The starting design is a 125-residue nanobody whose three binding loops, CDR1 to CDR3, rest on a glycosyl hydrolase family 28-related protein from Paenibacillus. The target sequence may cover just one domain. All structures and binding outcomes here are computed, not measured.

Target: MKATKLACNEALPFDMPEVELPVFPDCTFNIADFGAIGDGLSDNTEAFASAIEGCASQGGGTVLIPAGLWLTGPIRLQSGIRLHAEAGALVMFSAN

Starting design: QVQLQESGGGLVQPGGSLRLSCAASGFTVYYFTMGWFRQAPGKEREFVAASIWIRGSTNYADSVKGRFTISTDNAKNTVYLQMNSLNSGDTAVYYCAAAYGNPGDVSDPENYHYWGQGTQVTVSS

Structure prediction before any mutation:
Amino acid sequence: MKATKLACNEALPFDMPEVELPVFPDCTFNIADFGAIGDGLSDNTEAFASAIEGCASQGGGTVLIPAGLWLTGPIRLQSGIRLHAEAGALVMFSAN
Amino acid sequence: QVQLQESGGGLVQPGGSLRLSCAASGFTVYYFTMGWFRQAPGKEREFVAASIWIRGSTNYADSVKGRFTISTDNAKNTVYLQMNSLNSGDTAVYYCAAAYGNPGDVSDPENYHYWGQGTQVTVSS
């Protein structure tokens, strides 16, 4: 039994499965489809969270931020999710 | 491994009712557009109903409006189709389907990414 511990996702100490390169599922969750409004004024915190949770619930993928001005609170990323901002997308975080 | 499993199909008299269930695993239905489609023998798969979570809205094919109701139970991760006032034109295999986000045209089966195996509904006169 080796005692060497890997730095990322800790597996059981007795067996380390094959380390695979991250493969993002071929699915895209557009924040606009989750109610985001790119007007620089609307609070998009829930829309970002919903897109991320939906994406995560099926094993990950891409969360797409289309062109627009997207005001949001904190974003909580999850494993297997790639955030992809299109050209012309600007994400603004609220002061809180 | 996403799975959709329909149930509740069967034989029913004209004017009767059935409730179809679609149990989902491997994703959370709350975050998806859920749809029902049907296919009669020798015909193409046709749209029945969709529930679009993000807009809080539902869409129905004209042929079922007022008779069918789509709904969800998020605690059971299950989508339902309540079918009332059934007639022989409703005889088909009914399929549950799921799409990421809002697919634009909810009536287009090509916009759906996951499909169930189907449940038979037969309305016999």
């Amino acid at each position: 039994m080796k005692a060497t511990k890997l730095a990322c996702n800790e597996a059981l100490p007795f067996d380390m499965p094959e380390v695979e390169l991250p493969v993002f599922p071929d699915c895209t969750f557009n924040i606009a489809d989750f109610g985001a409004i790119g007007d620089g004024l609307s609070d998009n915190t829930e829309a970002f969270a919903s897109a991320i949770e939906g994406c995560a619930s099926q094993g990950g993928g891409t969360v797409l931020i289309p062109a627009g001005l997207w005001l949001t609170g904190p974003i909580r990323l999850q494993s297997g999710i790639r955030l992809h901002a299109e050209a012309g997308a600007l994400v603004m975080f609220s002061a809180n | 491994q996403v799975q959709l499993q329909e149930s509740g199909g069967g034989l029913v008299q004209p004017g009767g009712s059935l409730r179809l269930s679609c149990a989902a695993s491997g994703f959370t239905v709350y975050y998806f557009t859920m749809g029902w489609f049907r296919q009669a023998p020798g015909k193409e798969r046709e749209f029945v109903a969709a529930s679009i979570w993000i807009r809080g809205s539902t869409n129905y094919a004209d042929s079922v409006k007022g008779r069918f109701t789509i709904s969800t139970d998020n605690a059971k991760n299950t989508v339902y189709l309540q079918m009332n006032s059934l007639n022989s034109g409703d005889t088909a295999v009914y399929y549950c389907a799921a799409a990421y986000g809002n697919p634009g045209d909810v009536s287009d089966p090509e916009n759906y990414h996951y499909w169930g195996q189907g449940t038979q509904v037969t309305v016999s006169s």

Numbering is sequential along each chain, with no antibody scheme. In CDR1, Phe27, Tyr31 and Phe32 lie against the target, and Thr28 makes a backbone hydrogen bond to target Ser57. Trp53 and Ile54 of CDR2 meet target Phe34. In CDR3, Tyr100 covers a target loop, and Tyr114 hydrogen-bonds to target Gln58. Each mutant is made from the best design so far and compared with it.

What happens when Thr28Gly and Phe32Tyr are made together in CDR1? Binder Thr28 bonds to target Ser57, while Phe32 lies against target Phe29 and Gln58.

Prediction: The mutant ranks worse and has no reliable pose. Glycine may loosen the loop, or tyrosine's hydroxyl may fit poorly, but the pair cannot be separated.

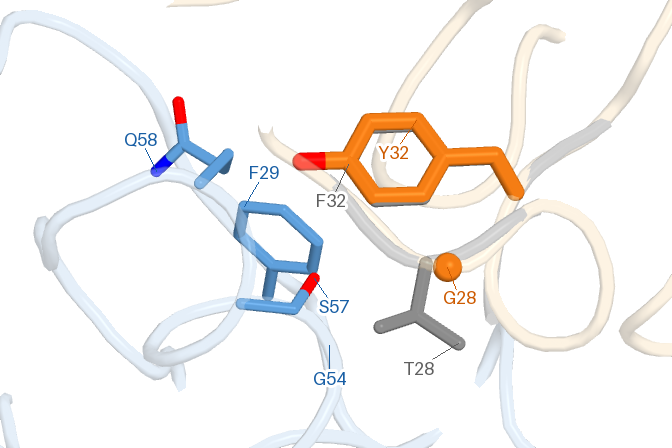
Thr28Gly and Phe32Tyr on the earlier pose near target Phe29, Ser57 and Gln58, with old side chains gray, new ones orange and target residues blue. In every panel, a dashed line is a polar contact in that particular model; only those that persist from model to model count as bonds in the text.

How does Phe32Val fare, putting a short branched side chain where the ring meets target Phe29 and Gln58?

Prediction: Predicted affinity falls, and the binder's placement becomes uncertain. Valine is hydrophobic too, but probably lacks the reach and flat face to cover target Phe29.

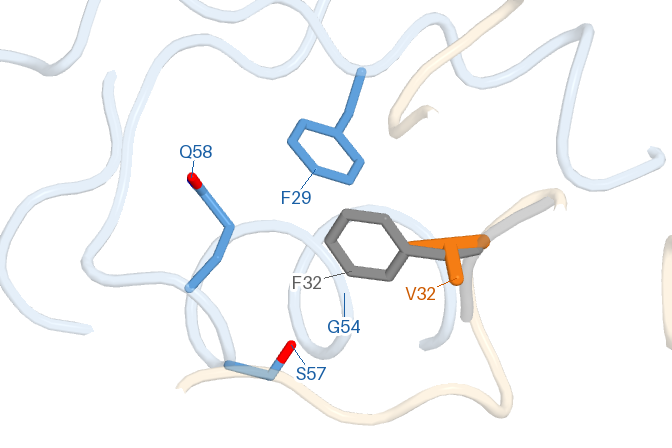
Phe32Val on the earlier pose, near target Phe29 and Gln58.

In CDR3, Tyr100 rests on Cys27 and Phe29 of the target loop. What does Tyr100Arg do?

Prediction: It ranks worse, with no dependable pose. A long, positively charged side chain is likely a poor partner for these nonpolar residues.

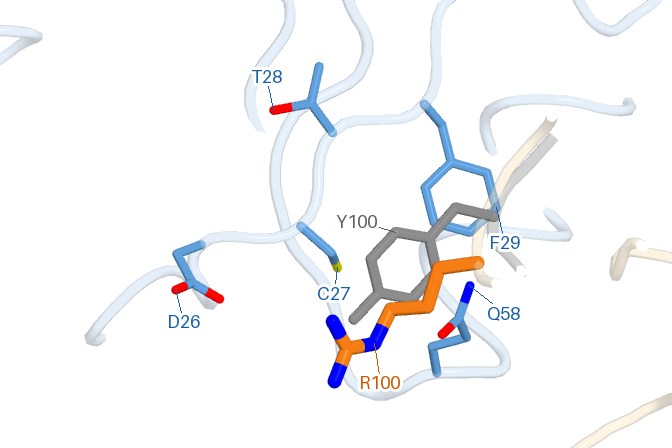
Tyr100Arg beside target Cys27 and Phe29.

Binder Tyr31 lies along Ser50, Glu53 and Gly54 of a target helix. What follows from Tyr31Met?

Prediction: Predicted affinity falls, and no clear pose emerges. Glycine leaves a flat spot on a helix, which a rigid ring may cover better than flexible methionine.

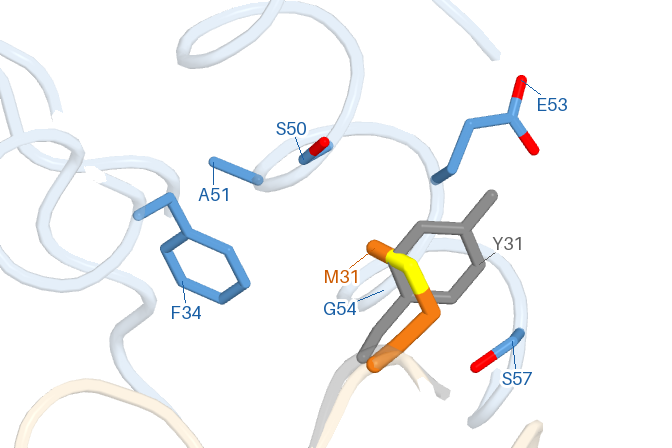
Tyr31Met on the earlier pose, near target Ser50, Glu53 and Gly54.

What about Tyr100Glu, which brings a negative charge to the ring's place on target Cys27 and Phe29?

Prediction: This mutant ranks worse and cannot be placed with confidence. Both charges have now fared poorly, suggesting a cost to burying either against this patch.

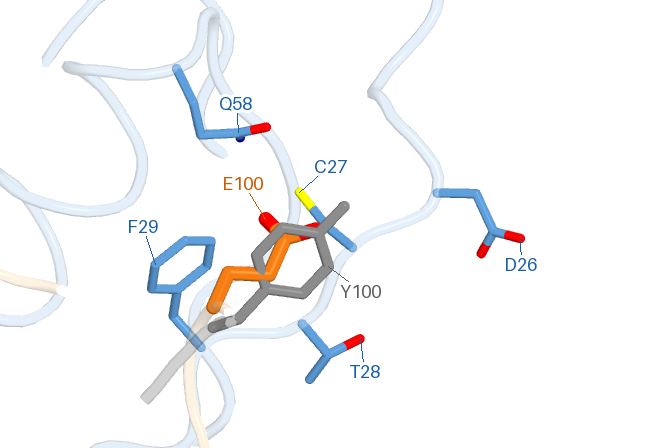
Tyr100Glu on the earlier pose, near target Cys27 and Phe29.

Ile54 of CDR2 touches target Phe34. What is the effect of moving its branch point with Ile54Leu?

Prediction: The ranking is about the same, and the replacement is not kept. The pose shifts, and leucine only grazes target Ser50. Isoleucine's contact with target Phe34 therefore seems dispensable.

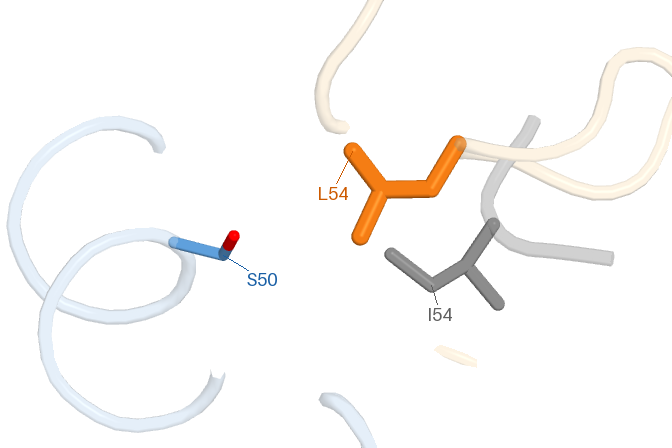
Ile54Leu near target Ser50, with the old binder laid onto the new pose.

How does Tyr100Leu compare, offering target Cys27 and Phe29 an aliphatic side chain in place of a ring?

Prediction: Predicted affinity falls, leaving no trustworthy pose. Hydrophobicity alone appears insufficient, perhaps because forked leucine cannot lie as flat as tyrosine.

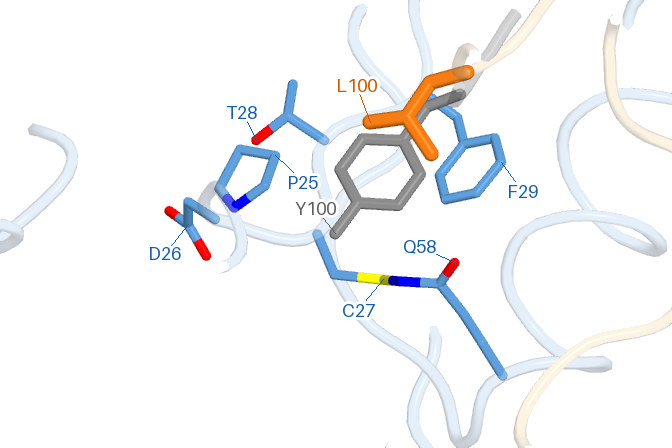
Tyr100Leu beside target Cys27 and Phe29.

Binder Phe27, in CDR1, leans on target Gln58. What comes of Phe27Thr?

Prediction: The design ranks worse and its pose is unresolved. Threonine probably covers less of the glutamine, and losing the ring may also unsettle CDR1.

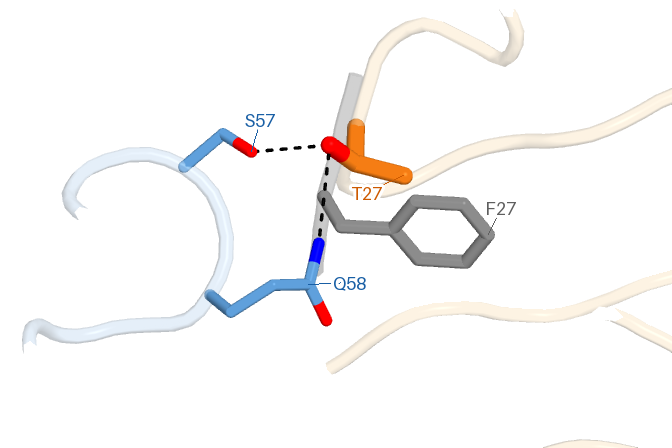
Phe27Thr near target Ser57 and Gln58.

What does Tyr100Thr do, exchanging the ring on target Cys27 and Phe29 for a small side chain with a hydroxyl?

Prediction: Predicted affinity rises, making this the best design so far. In a shifted pose, Thr100 keeps contact with target Phe29 and hydrogen-bonds to the backbone of target Thr28. A compact residue may let CDR3 settle closer to the target loop.

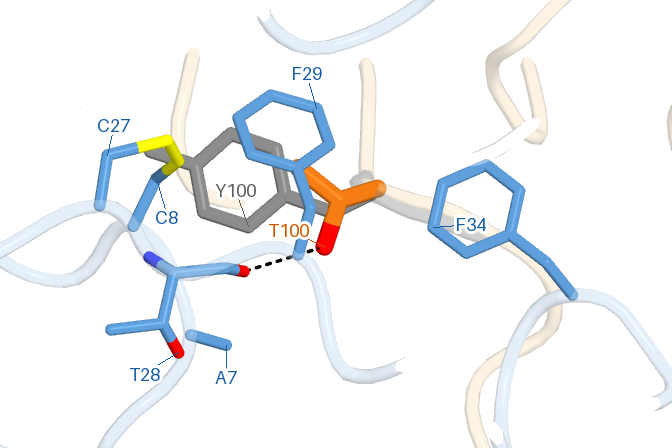
Tyr100Thr near target Cys27, Thr28, Phe29 and Phe34, with the old binder laid onto the new pose.

With Thr100 in place, what do Trp53Tyr and Asn102Asp do together? Trp53 of CDR2 touches target Phe34 and Ser50, and Asn102 of CDR3 shares a backbone-to-backbone hydrogen bond with target Asp33.

Prediction: The mutant ranks far better, and both replacements are carried forward. Tyr53 stays against target Phe34 and adds a hydrogen bond to target Ser50, while Asp102 retains the backbone bond. The pose shifts, and binder Tyr114 gains contact with target Cys27. A ring that serves both a nonpolar and a polar neighbor is a plausible reason, but neither replacement can be credited alone.

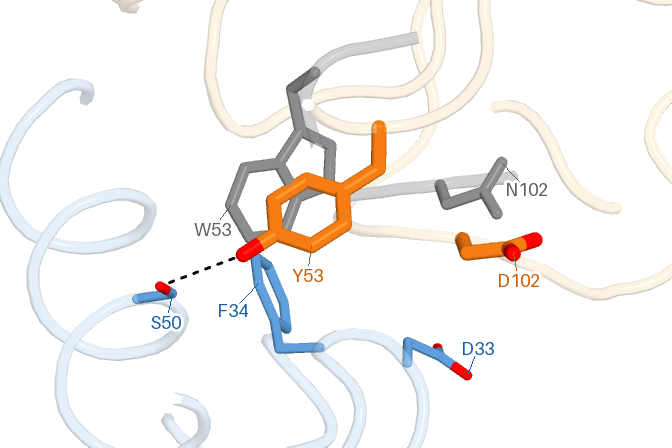
Trp53Tyr and Asn102Asp with target Asp33, Phe34 and Ser50.

Binder Thr28 still makes its backbone hydrogen bond to target Ser57. How does Thr28Phe fare?

Prediction: It ranks worse. The bond survives and the ring adds contact with target Ser57, so the contacts do not explain the decline, though the pose does shift.

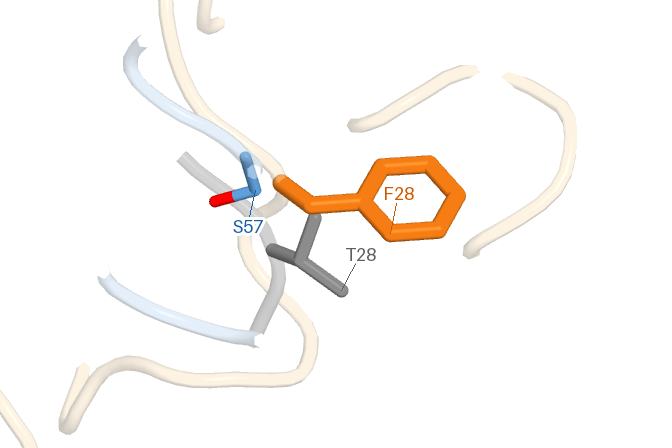
Thr28Phe beside target Ser57.

Binder Thr100 now touches target Phe29 and Phe34 and bonds to the backbone of target Thr28. What happens with Thr100Pro?

Prediction: Predicted affinity rises, and this becomes the best design so far. The pose shifts and the hydrogen bond goes, but proline nestles against target Cys27, Phe29 and Phe34. Its compact nonpolar ring probably suits this cluster and may stiffen CDR3 in a useful shape.

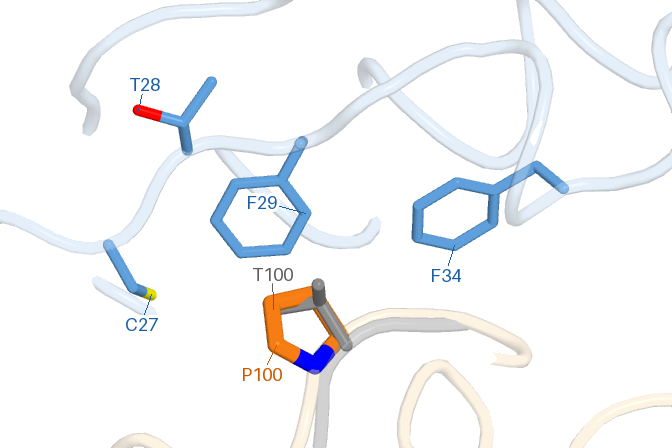
Thr100Pro with target Cys27, Thr28, Phe29 and Phe34.

In this Pro100 design, binder Phe32 lies against target Phe29. What does Phe32Tyr do on its own?

Prediction: The mutant ranks worse, although Tyr32 keeps that contact and gains a hydrogen bond to target Gln58. The bond may not repay the cost of taking the hydroxyl out of water.

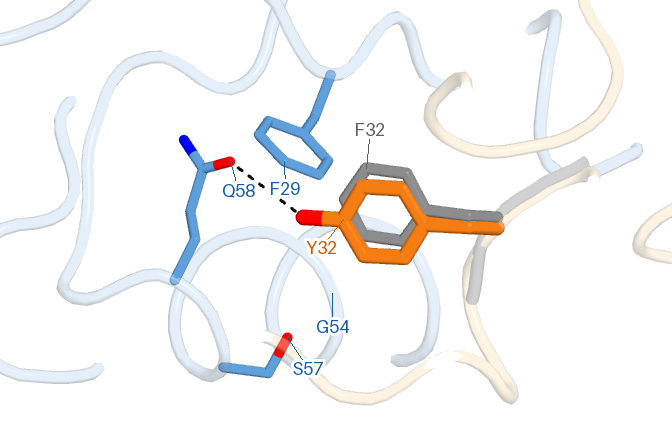
Phe32Tyr near target Phe29 and Gln58.

What is the result of Pro100Leu, where binder proline meets target Cys27, Phe29 and Phe34?

Prediction: Predicted affinity falls sharply, and no credible pose remains. Leucine has now fared poorly here in two backgrounds, suggesting that its shape is a mismatch. It also gives up proline's restraint on the backbone.

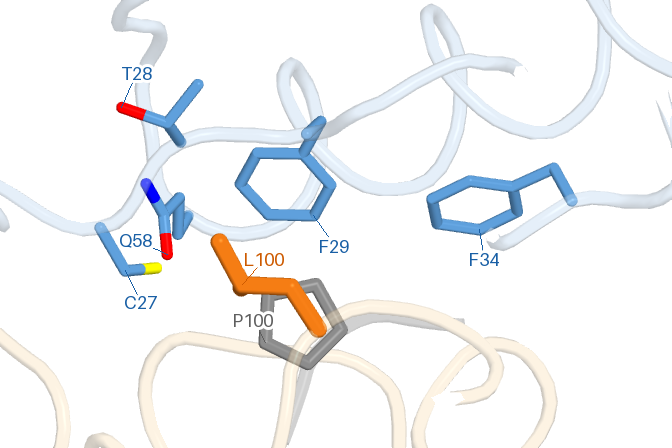
Pro100Leu on the earlier pose, near target Cys27, Phe29 and Phe34.

Binder Tyr31 still spans target Ser50, Glu53 and Gly54. What if Tyr31Ser keeps a hydroxyl but removes the ring?

Prediction: It ranks far worse. In a shifted pose, serine only brushes target Phe34, Glu53 and Gly54. Binder Thr28 gains contact with target Ser57, but Tyr53 loses both its contact with target Phe34 and its bond to target Ser50. The ring at 31 seems to help seat CDR2 as well as cover the helix.

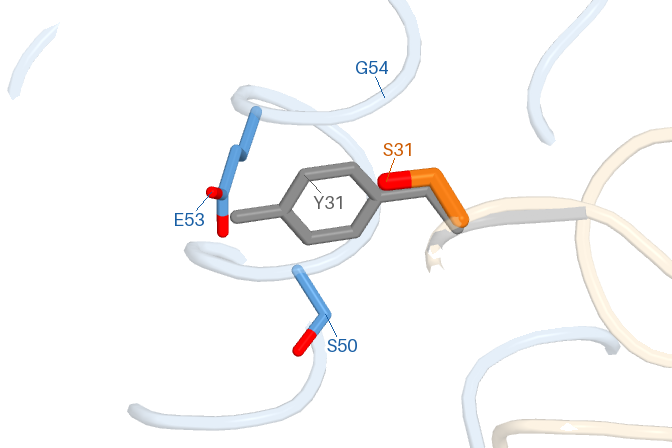
Tyr31Ser near target Ser50, Glu53 and Gly54, with the old binder laid onto the new pose.

How do Tyr31Asp and Tyr53Trp fare together? Binder Tyr31 covers target Ser50, Glu53 and Gly54, while Tyr53 touches target Phe34 and bonds to target Ser50.

Prediction: There is a large fall in predicted affinity, with no settled pose. Aspartate removes a ring and may repel target Glu53, while tryptophan lacks tyrosine's hydroxyl. Either or both could be responsible.

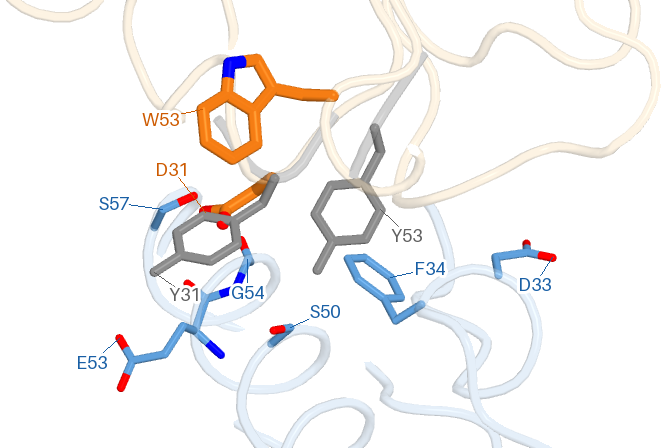
Tyr31Asp and Tyr53Trp on the earlier pose, near target Phe34, Ser50, Glu53 and Gly54.

Gly101 of CDR3 makes only glancing contact with target Asp33 and Phe34. What does Gly101Tyr bring?

Prediction: The design ranks far worse, and its placement is doubtful. There may be no room for a ring between binder Pro100 and Asp102, or the loop may need a bend that glycine makes easily.

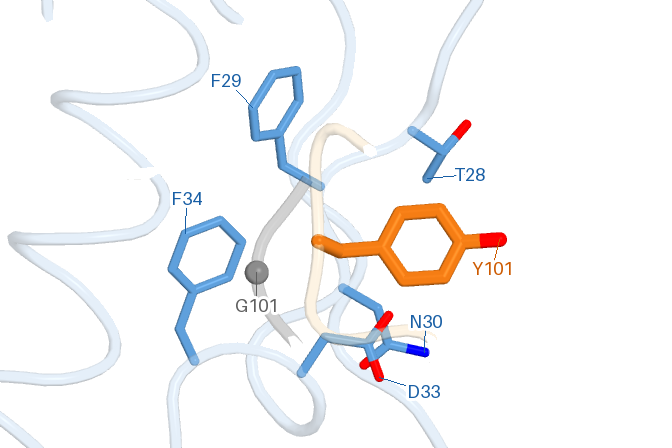
Gly101Tyr on the earlier pose, near target Asp33 and Phe34.

What follows when Phe32Tyr is combined with Pro100Tyr? Binder Phe32 touches target Phe29, and Pro100 touches target Cys27, Phe29 and Phe34.

Prediction: Predicted affinity falls steeply, with no convincing pose. Phe32Tyr is already unfavorable alone, and restoring the starting tyrosine at 100 may crowd the shifted interface, though its own share is not isolated.

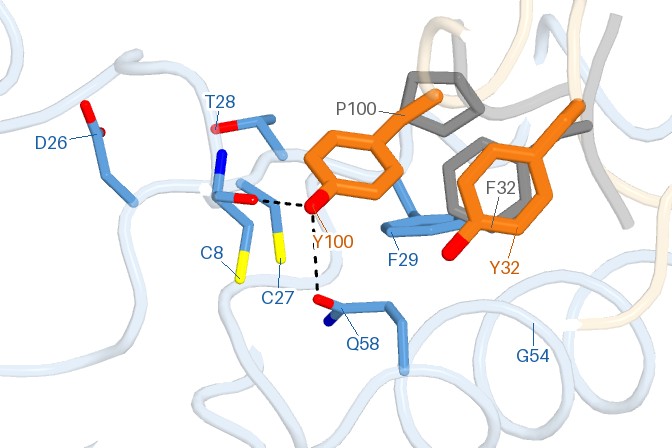
Phe32Tyr and Pro100Tyr on the earlier pose, near target Cys27, Phe29 and Gln58.

The overall best design carries Trp53Tyr, Tyr100Pro and Asn102Asp. It ranks far better than the starting design, and its interface is predicted with confidence.

Final design: QVQLQESGGGLVQPGGSLRLSCAASGFTVYYFTMGWFRQAPGKEREFVAASIYIRGSTNYADSVKGRFTISTDNAKNTVYLQMNSLNSGDTAVYYCAAAPGDPGDVSDPENYHYWGQGTQVTVSS

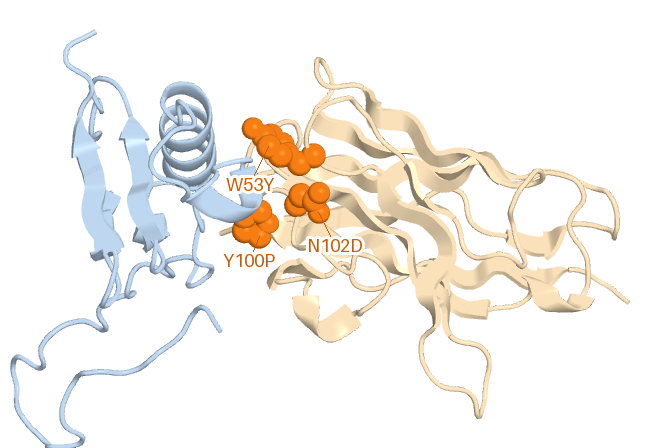
The final complex, with the target pale blue, the binder pale orange and side chains that differ from the start as orange spheres.

Against the target's nonpolar cluster of Cys27, Phe29 and Phe34, the predictions favor a compact residue at binder position 100, proline first and then threonine, along with phenylalanine at 32. Binder His113 and Tyr114 also touch target Cys27, though neither is varied. Along the target helix, they favor aromatic cover: binder Tyr31 over Ser50, Glu53 and Gly54, and binder Phe27 against Gln58. Binder Tyr53 links target Phe34 and Ser50, and is favored jointly with Asp102, whose backbone bonds to target Asp33. Binder Thr28 and Tyr114 supply hydrogen bonds to target Ser57 and Gln58, respectively, while binder position 54 tolerates isoleucine or leucine.

The predictions argue against charge or leucine at binder position 100, against removing the rings at 27, 31 or 32, and against bulky aromatics at 28 or 101. They also disfavor a hydroxyl on binder Phe32, even when it makes a new hydrogen bond.